Client: My target is a polymerase nucleotidyl transferase domain-containing protein from Nitrobacteraceae: MDKVVTIAERDAREAARRRSAADAIIAKLKAFAISRGGRFLVFGSAAVDAMSSESDLDVVVDFPSDREGEAVDFVEDLSRIHDLPVDYYLRSLASERFLARIANEAVTLS

My starting minibinder has 67 residues: LREKIARLKGMIAQAEENLADAIELYGENLGSESKSKILRRQIGFSKRRIAELKRFLAEAEEALRRL

Modelled complex:
Amino acid sequence: MDKVVTIAERDAREAARRRSAADAIIAKLKAFAISRGGRFLVFGSAAVDAMSSESDLDVVVDFPSDREGEAVDFVEDLSRIHDLPVDYYLRSLASERFLARIANEAVTLS
Amino acid sequence: LREKIARLKGMIAQAEENLADAIELYGENLGSESKSKILRRQIGFSKRRIAELKRFLAEAEEALRRL
Repeated sequence: MDKVVTIAERDAREAARRRSAADAIIAKLKAFAISRGGRFLVFGSAAVDAMSSESDLDVVVDFPSDREGEAVDFVEDLSRIHDLPVDYYLRSLASERFLARIANEAVTLS
Repeated sequence: LREKIARLKGMIAQAEENLADAIELYGENLGSESKSKILRRQIGFSKRRIAELKRFLAEAEEALRRL
């Protein structure tokens, strides 16, 4: 009985796990930004509450150059800890086209 | 199921565009050790992400064929 799981049920469980993992990562990113004097921007499906079973977490890293590497390291650590892919982008290298694309959905963590 | 396949195809297309952008940025930033190191890590992540999405797509397409 409990061994029969539809594709839709499996996908719903994984989407919920990914949403929970994303929430945990976001909380820790916000704390890091506060303590280290930078910010993250969350965009994509997590920012609009539309995460699916295949969603990753999309993050812009906006830190001074001397802390940018540390922030990336932290993002990668959280991805491993919470078993959720995090796709990160450096604000320092972001194009105007990219920034315009995410502007209406981005959520700032600082 | 058909919606999932369409979603995955769109995600792969976006991820491939993001990878191409990262590779271009890497070539433009070879003079910065810190940025080029970060971009190499980002490229590696993007490649693994694309492979994962393609695996999900193959699984979904196989499931559709069985219907």

Where does it sit?

Consultant: Its two helices lie across the target's strand from Val86 to Leu90, between an acidic helix bearing Glu68, Asp73 and Glu76 and a loop bearing Glu54 and Asp56. All structures and binding changes here are predicted, not measured. Each binder mutant is compared with the incumbent, the best design so far.

Client: Arg7 pairs with target Glu54, and Lys35 with target Glu68. Would you expect R7I with K35E to help engagement?

Consultant: No, it should hinder it severely. No reliable pose emerges. Both positive charges go, and target Glu68 may repel the new glutamate, but the blame can't be divided.

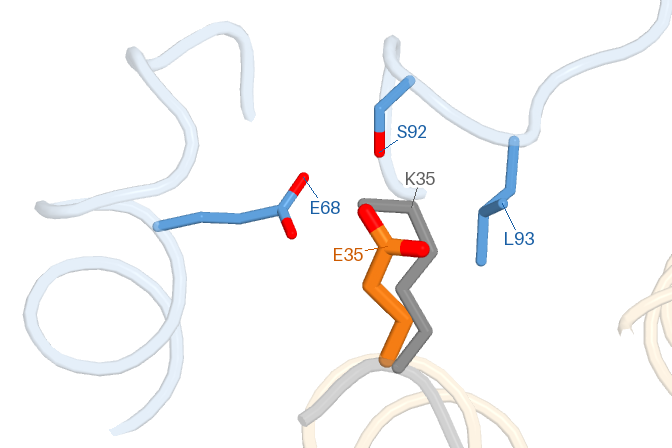
K35E beside target Glu68, Ser92 and Leu93, with the old side chain gray, the new orange and target residues blue. Each close-up shows one of several predicted models, with close polar atoms joined by dashes; the text follows the consensus of the predictions, so the two can differ.

Client: Arg41 bridges target Asp73 and Glu76. Does binding survive R41K intact?

Consultant: No, it is predicted to weaken. Lysine keeps only the Glu76 bridge, and binder Ile38 loses target Val72. Arginine's broader charged tip probably spans two carboxylates better.

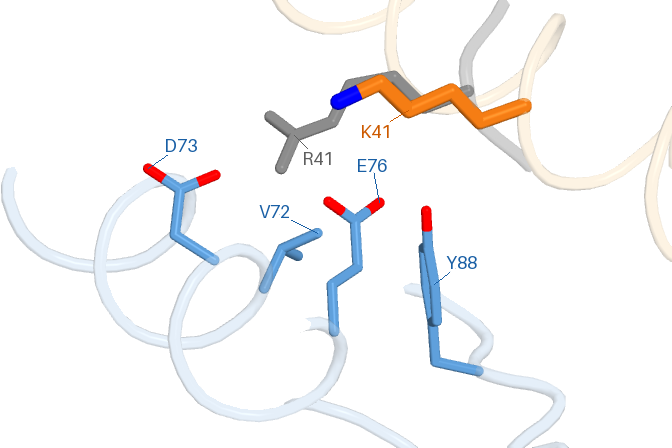
R41K with target Val72, Asp73, Glu76 and Tyr88.

Client: Arg7 touches target Ser52 as well as Glu54. What is the expected outcome of R7E?

Consultant: Probably diminished binding. Glu7 makes no lasting contact, consistent with an acid being unwelcome beside target Glu54.

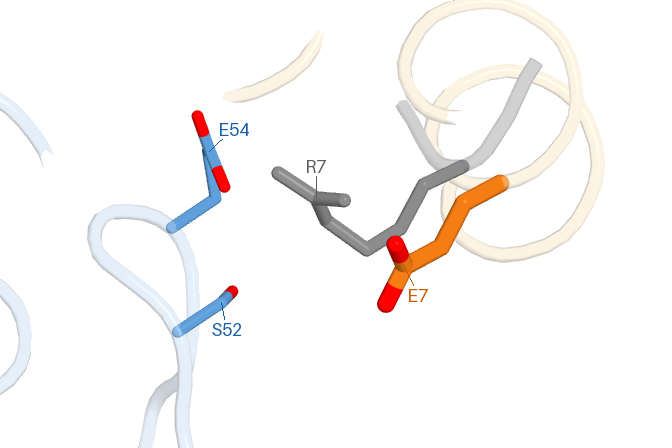
R7E with target Ser52 and Glu54.

Client: Lys4 bridges target Asp11 and Glu54, while Phe45 rests on target Pro85, Val86 and Asp87. Does K4R with F45Q reduce affinity?

Consultant: No, predicted affinity stays about level, so the incumbent stands. Arg4 keeps the Glu54 bridge, and Gln45 hydrogen-bonds to the target's Val86 backbone, perhaps offsetting lost packing.

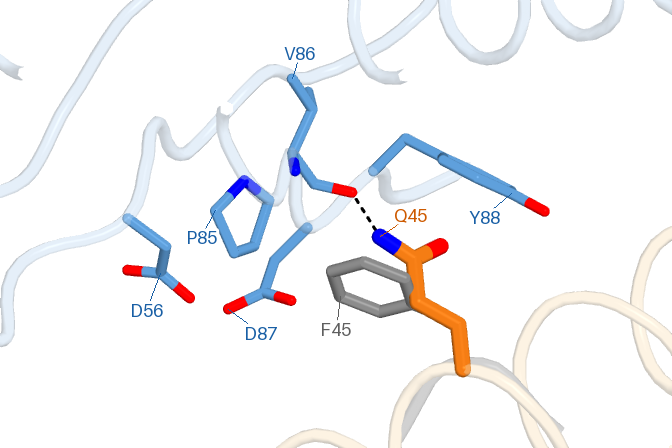
F45Q with target Asp56 and Pro85 through Tyr88.

Client: Ile38 nestles against target Glu68, Val72 and Leu90, and Arg7 holds target Glu54. Any binding penalty from R7K with I38M?

Consultant: Yes, a large predicted one, leaving the binder's placement uncertain. Lysine's shorter reach or methionine's longer, unbranched shape could be responsible.

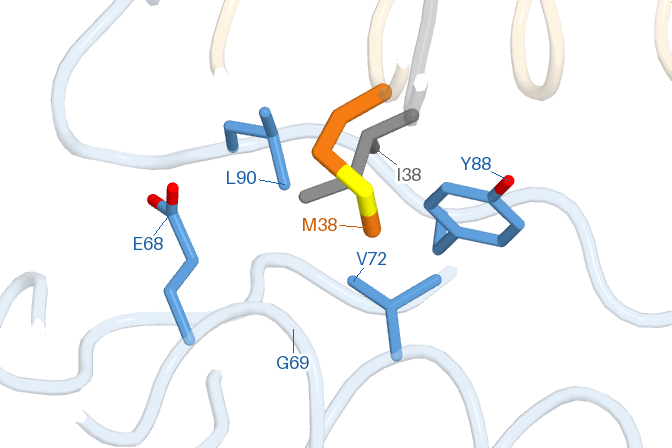
I38M with target Glu68, Gly69, Val72, Tyr88 and Leu90.

Client: Leu39 leans on target Leu93, and Glu52 grazes target Arg18 and Pro85. Would you expect L39Y with E52T to help?

Consultant: No, it should hinder engagement greatly. Tyrosine may be too bulky against Leu93, though with two mutations and no dependable structure, that is conjecture.

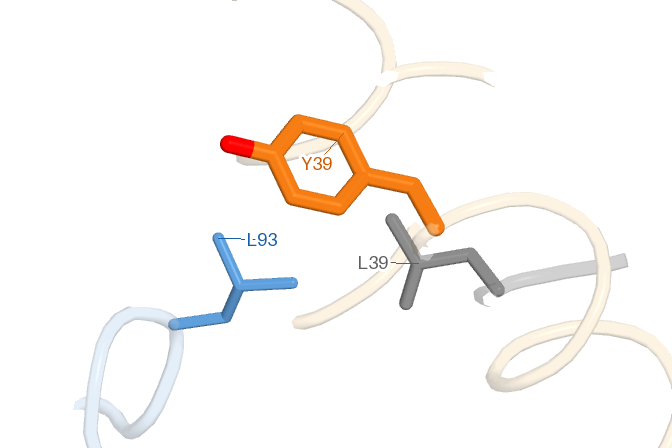
L39Y with target Leu93.

Client: Phe45 covers target Pro85 through Asp87, and Phe56 touches target Glu54. Does binding survive F45M with F56Y?

Consultant: Yes, essentially intact in the prediction, and the incumbent stays. Met45 contacts target Tyr88 instead, while Tyr56 still meets Glu54. Both positions seem tolerant.

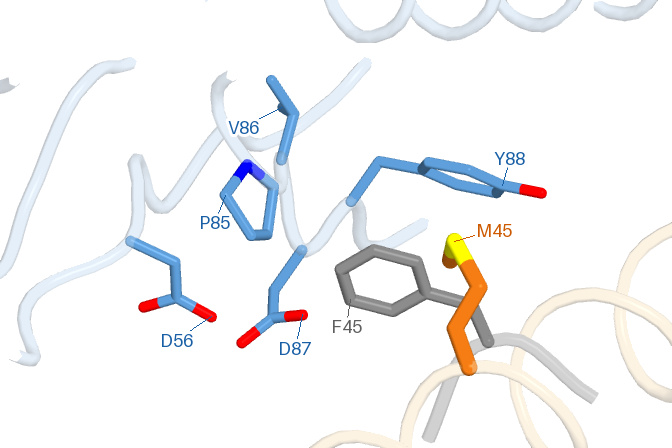
F45M with target Asp56 and Pro85 through Tyr88.

Client: Leu8 and Phe56 both lie against target Glu54. What should I expect from L8I with F56V?

Consultant: Probably improved binding, making this mutant the incumbent. Both new side chains still touch Glu54, so the contacts don't explain the gain.

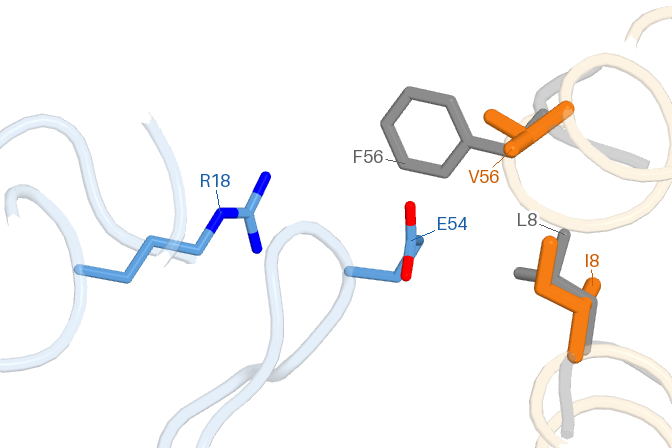
F56V and L8I with target Arg18 and Glu54.

Client: Arg49 bridges target Asp56 and hydrogen-bonds to the backbone of target Glu54, a residue Leu53 also touches. Does R49H with L53R reduce affinity?

Consultant: Yes, predicted affinity falls sharply. His49 only rests on target Pro85, while Arg53 takes over both polar interactions. Apparently, supplying them from another helical turn is no substitute, although either mutation could carry the cost.

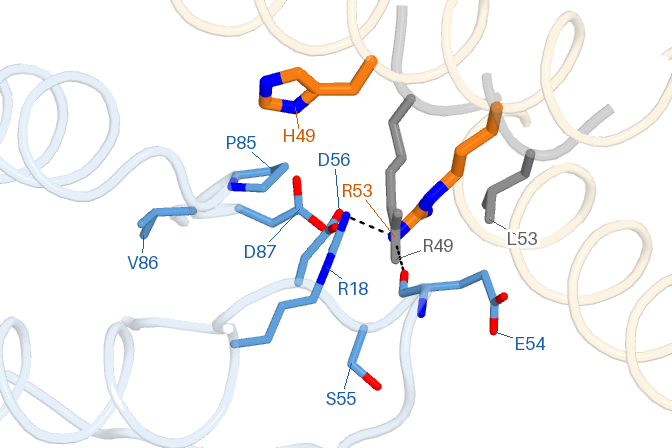
R49H and L53R with target Arg18, Glu54 through Asp56, and Pro85 through Asp87.

Client: Ile8 contacts target Glu54, and Ile38 contacts target Val72 and Leu90. Any penalty from I8F with I38V?

Consultant: Yes, a heavy one is expected, with no trustworthy pose. Phenylalanine might crowd the target's loop, or valine might underfill the hydrophobic patch.

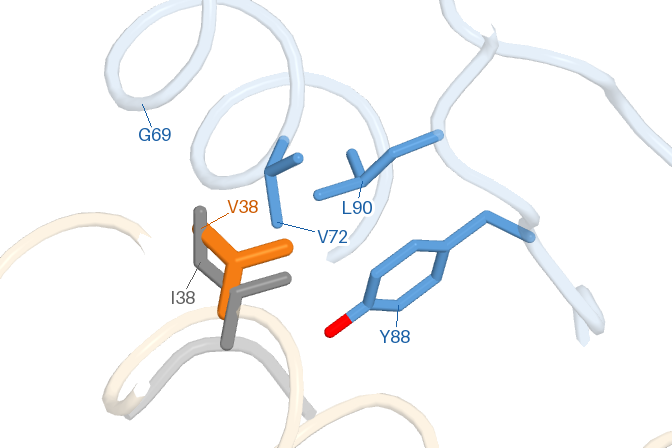
I38V with target Gly69, Val72, Tyr88 and Leu90.

Client: Gln42 lies against target Tyr88 and hydrogen-bonds to its backbone. Would you expect Q42I to help?

Consultant: Yes, it should, and it joins the incumbent. Ile42 gives up the hydrogen bond but stays against Tyr88, suggesting that a nonpolar neighbor suits this aromatic residue better.

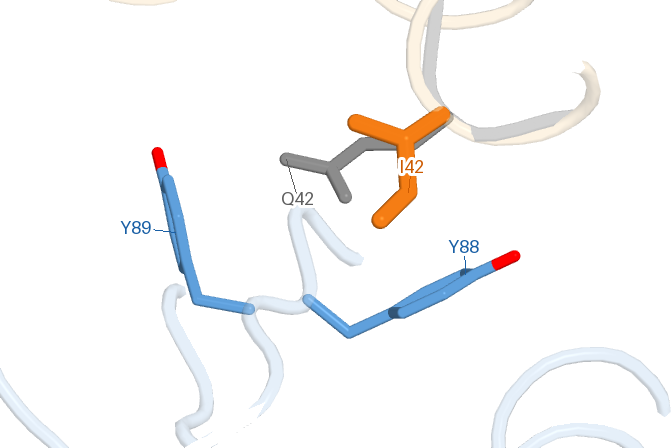
Q42I with target Tyr88 and Tyr89.

Client: Val56 touches target Glu54. Does binding survive V56F intact?

Consultant: Yes, computed binding is about the same, so the incumbent keeps valine. Phenylalanine makes the same contact, which hints that L8I drove the earlier paired gain.

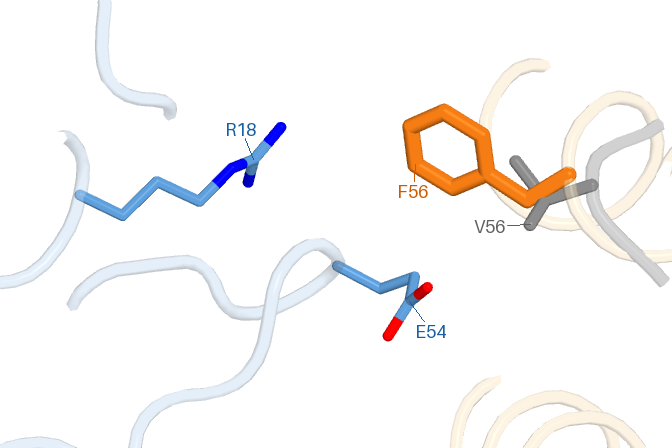
V56F with target Arg18 and Glu54.

Client: Arg41 still pairs with target Asp73 and Glu76. What is the expected outcome of R41L?

Consultant: Probably greatly diminished binding. The binder can't be placed with confidence, presumably because leucine offers those acids neither charge nor hydrogen bonds.

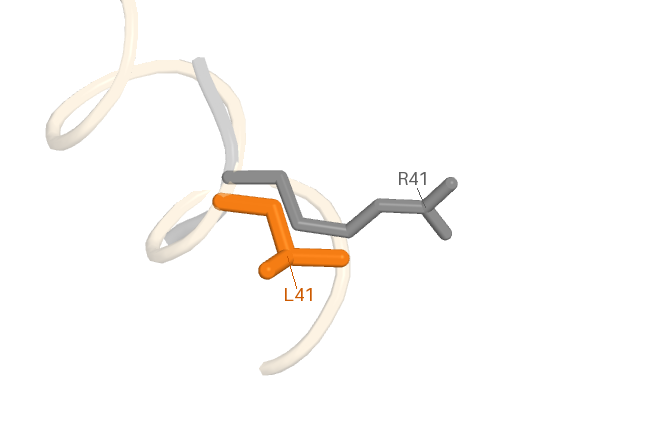
R41L with the old binder laid onto the new pose, and no target residue near enough to draw.

Client: Ile42 sits on target Tyr88, and Val56 on target Glu54. Does I42M with V56F reduce affinity?

Consultant: No, it raises predicted affinity, and both mutations carry forward. Those contacts persist, while binder Glu17 gains a salt bridge to target Arg97 and binder Asn18 settles against target Tyr89. Since V56F alone is neutral, methionine likely deserves the credit, perhaps by letting the helices seat differently.

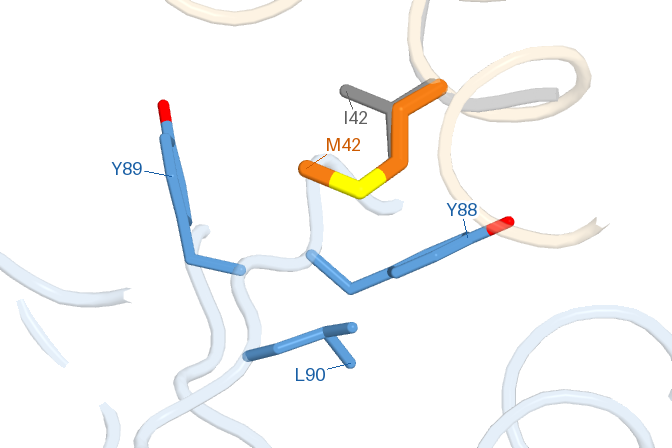
I42M with target Tyr88, Tyr89 and Leu90.

Client: In this incumbent, Arg41 again bridges target Asp73 and Glu76. Any penalty from R41K here?

Consultant: Yes, a penalty is predicted, even though lysine keeps both bridges. Among other shifts, binder Phe45 trades target Pro85 and Val86 for Tyr88, and binder Glu52 nears the like-charged target Asp56. Arginine's geometry therefore seems to matter beyond its charge.

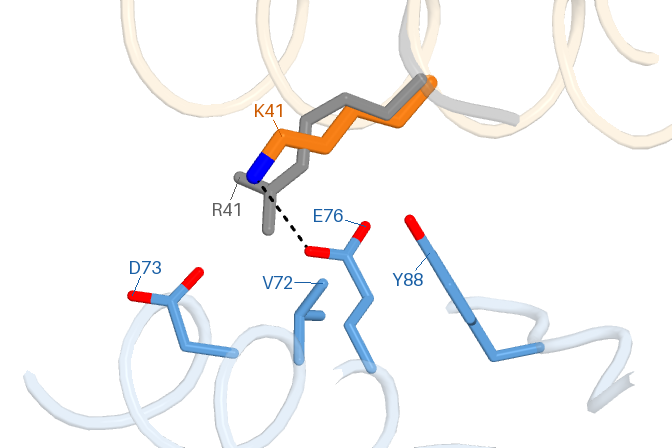
R41K with target Val72, Asp73, Glu76 and Tyr88.

Client: Met42 contacts target Tyr88, while Ser46 has no consistent partner. Would you expect M42I with S46R to help?

Consultant: Yes, it should, and this becomes the incumbent. Ile42 stays on Tyr88, though the contacts recently gained by binder Glu17 and Asn18 go. Arg46 lies along target Asp87 and Tyr89, forms a salt bridge with Asp87 and hydrogen-bonds to the Tyr88 backbone. Only S46R separates this from the neutral V56F mutant, so the arginine likely drives the gain.

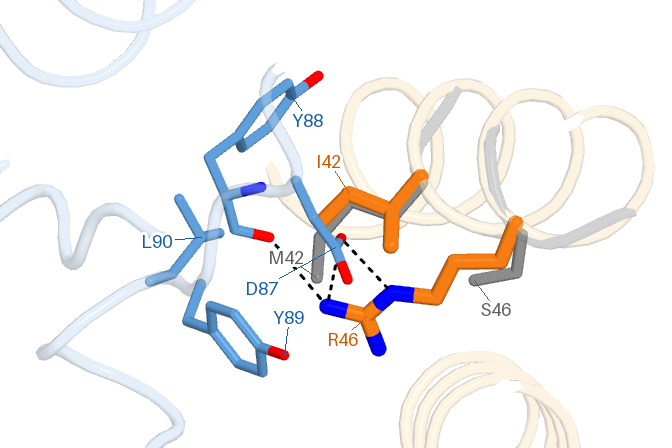
S46R and M42I with target Asp87 through Leu90.

Client: Which design is best overall?

Consultant: That incumbent, which carries L8I, Q42I and S46R and is predicted to bind far better than the start: LREKIARIKGMIAQAEENLADAIELYGENLGSESKSKILRRIIGFRKRRIAELKRFLAEAEEALRRL

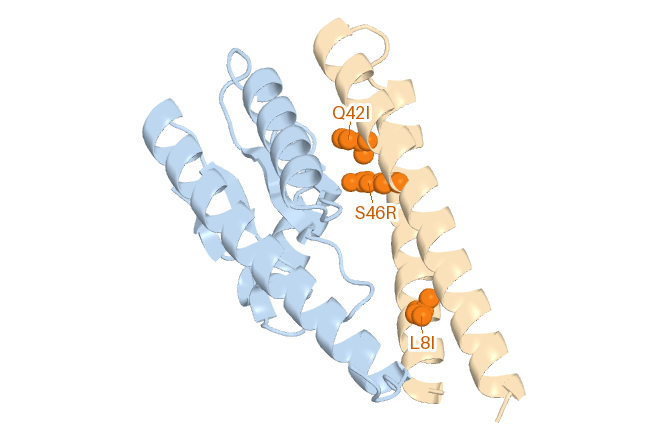
The final complex, with the target pale blue, the binder pale orange and side chains that differ from the start as orange spheres.

Client: So what does this target want from a binder?

Consultant: The predictions favor arginines facing its acids: binder Arg7 at target Glu54, Arg41 at Asp73 and Glu76, Arg46 at Asp87, and probably Arg49 at Asp56. They also favor isoleucine or methionine at binder position 42, against target Tyr88. Binder Ile8, Lys35, Ile38 and Leu39 look worth keeping, though that evidence comes from paired mutations, while positions 45 and 56 appear flexible. They argue against removing or reversing those positive charges, substituting lysine at 41, or reshaping the hydrophobic contacts with target Val72, Leu90 and Leu93.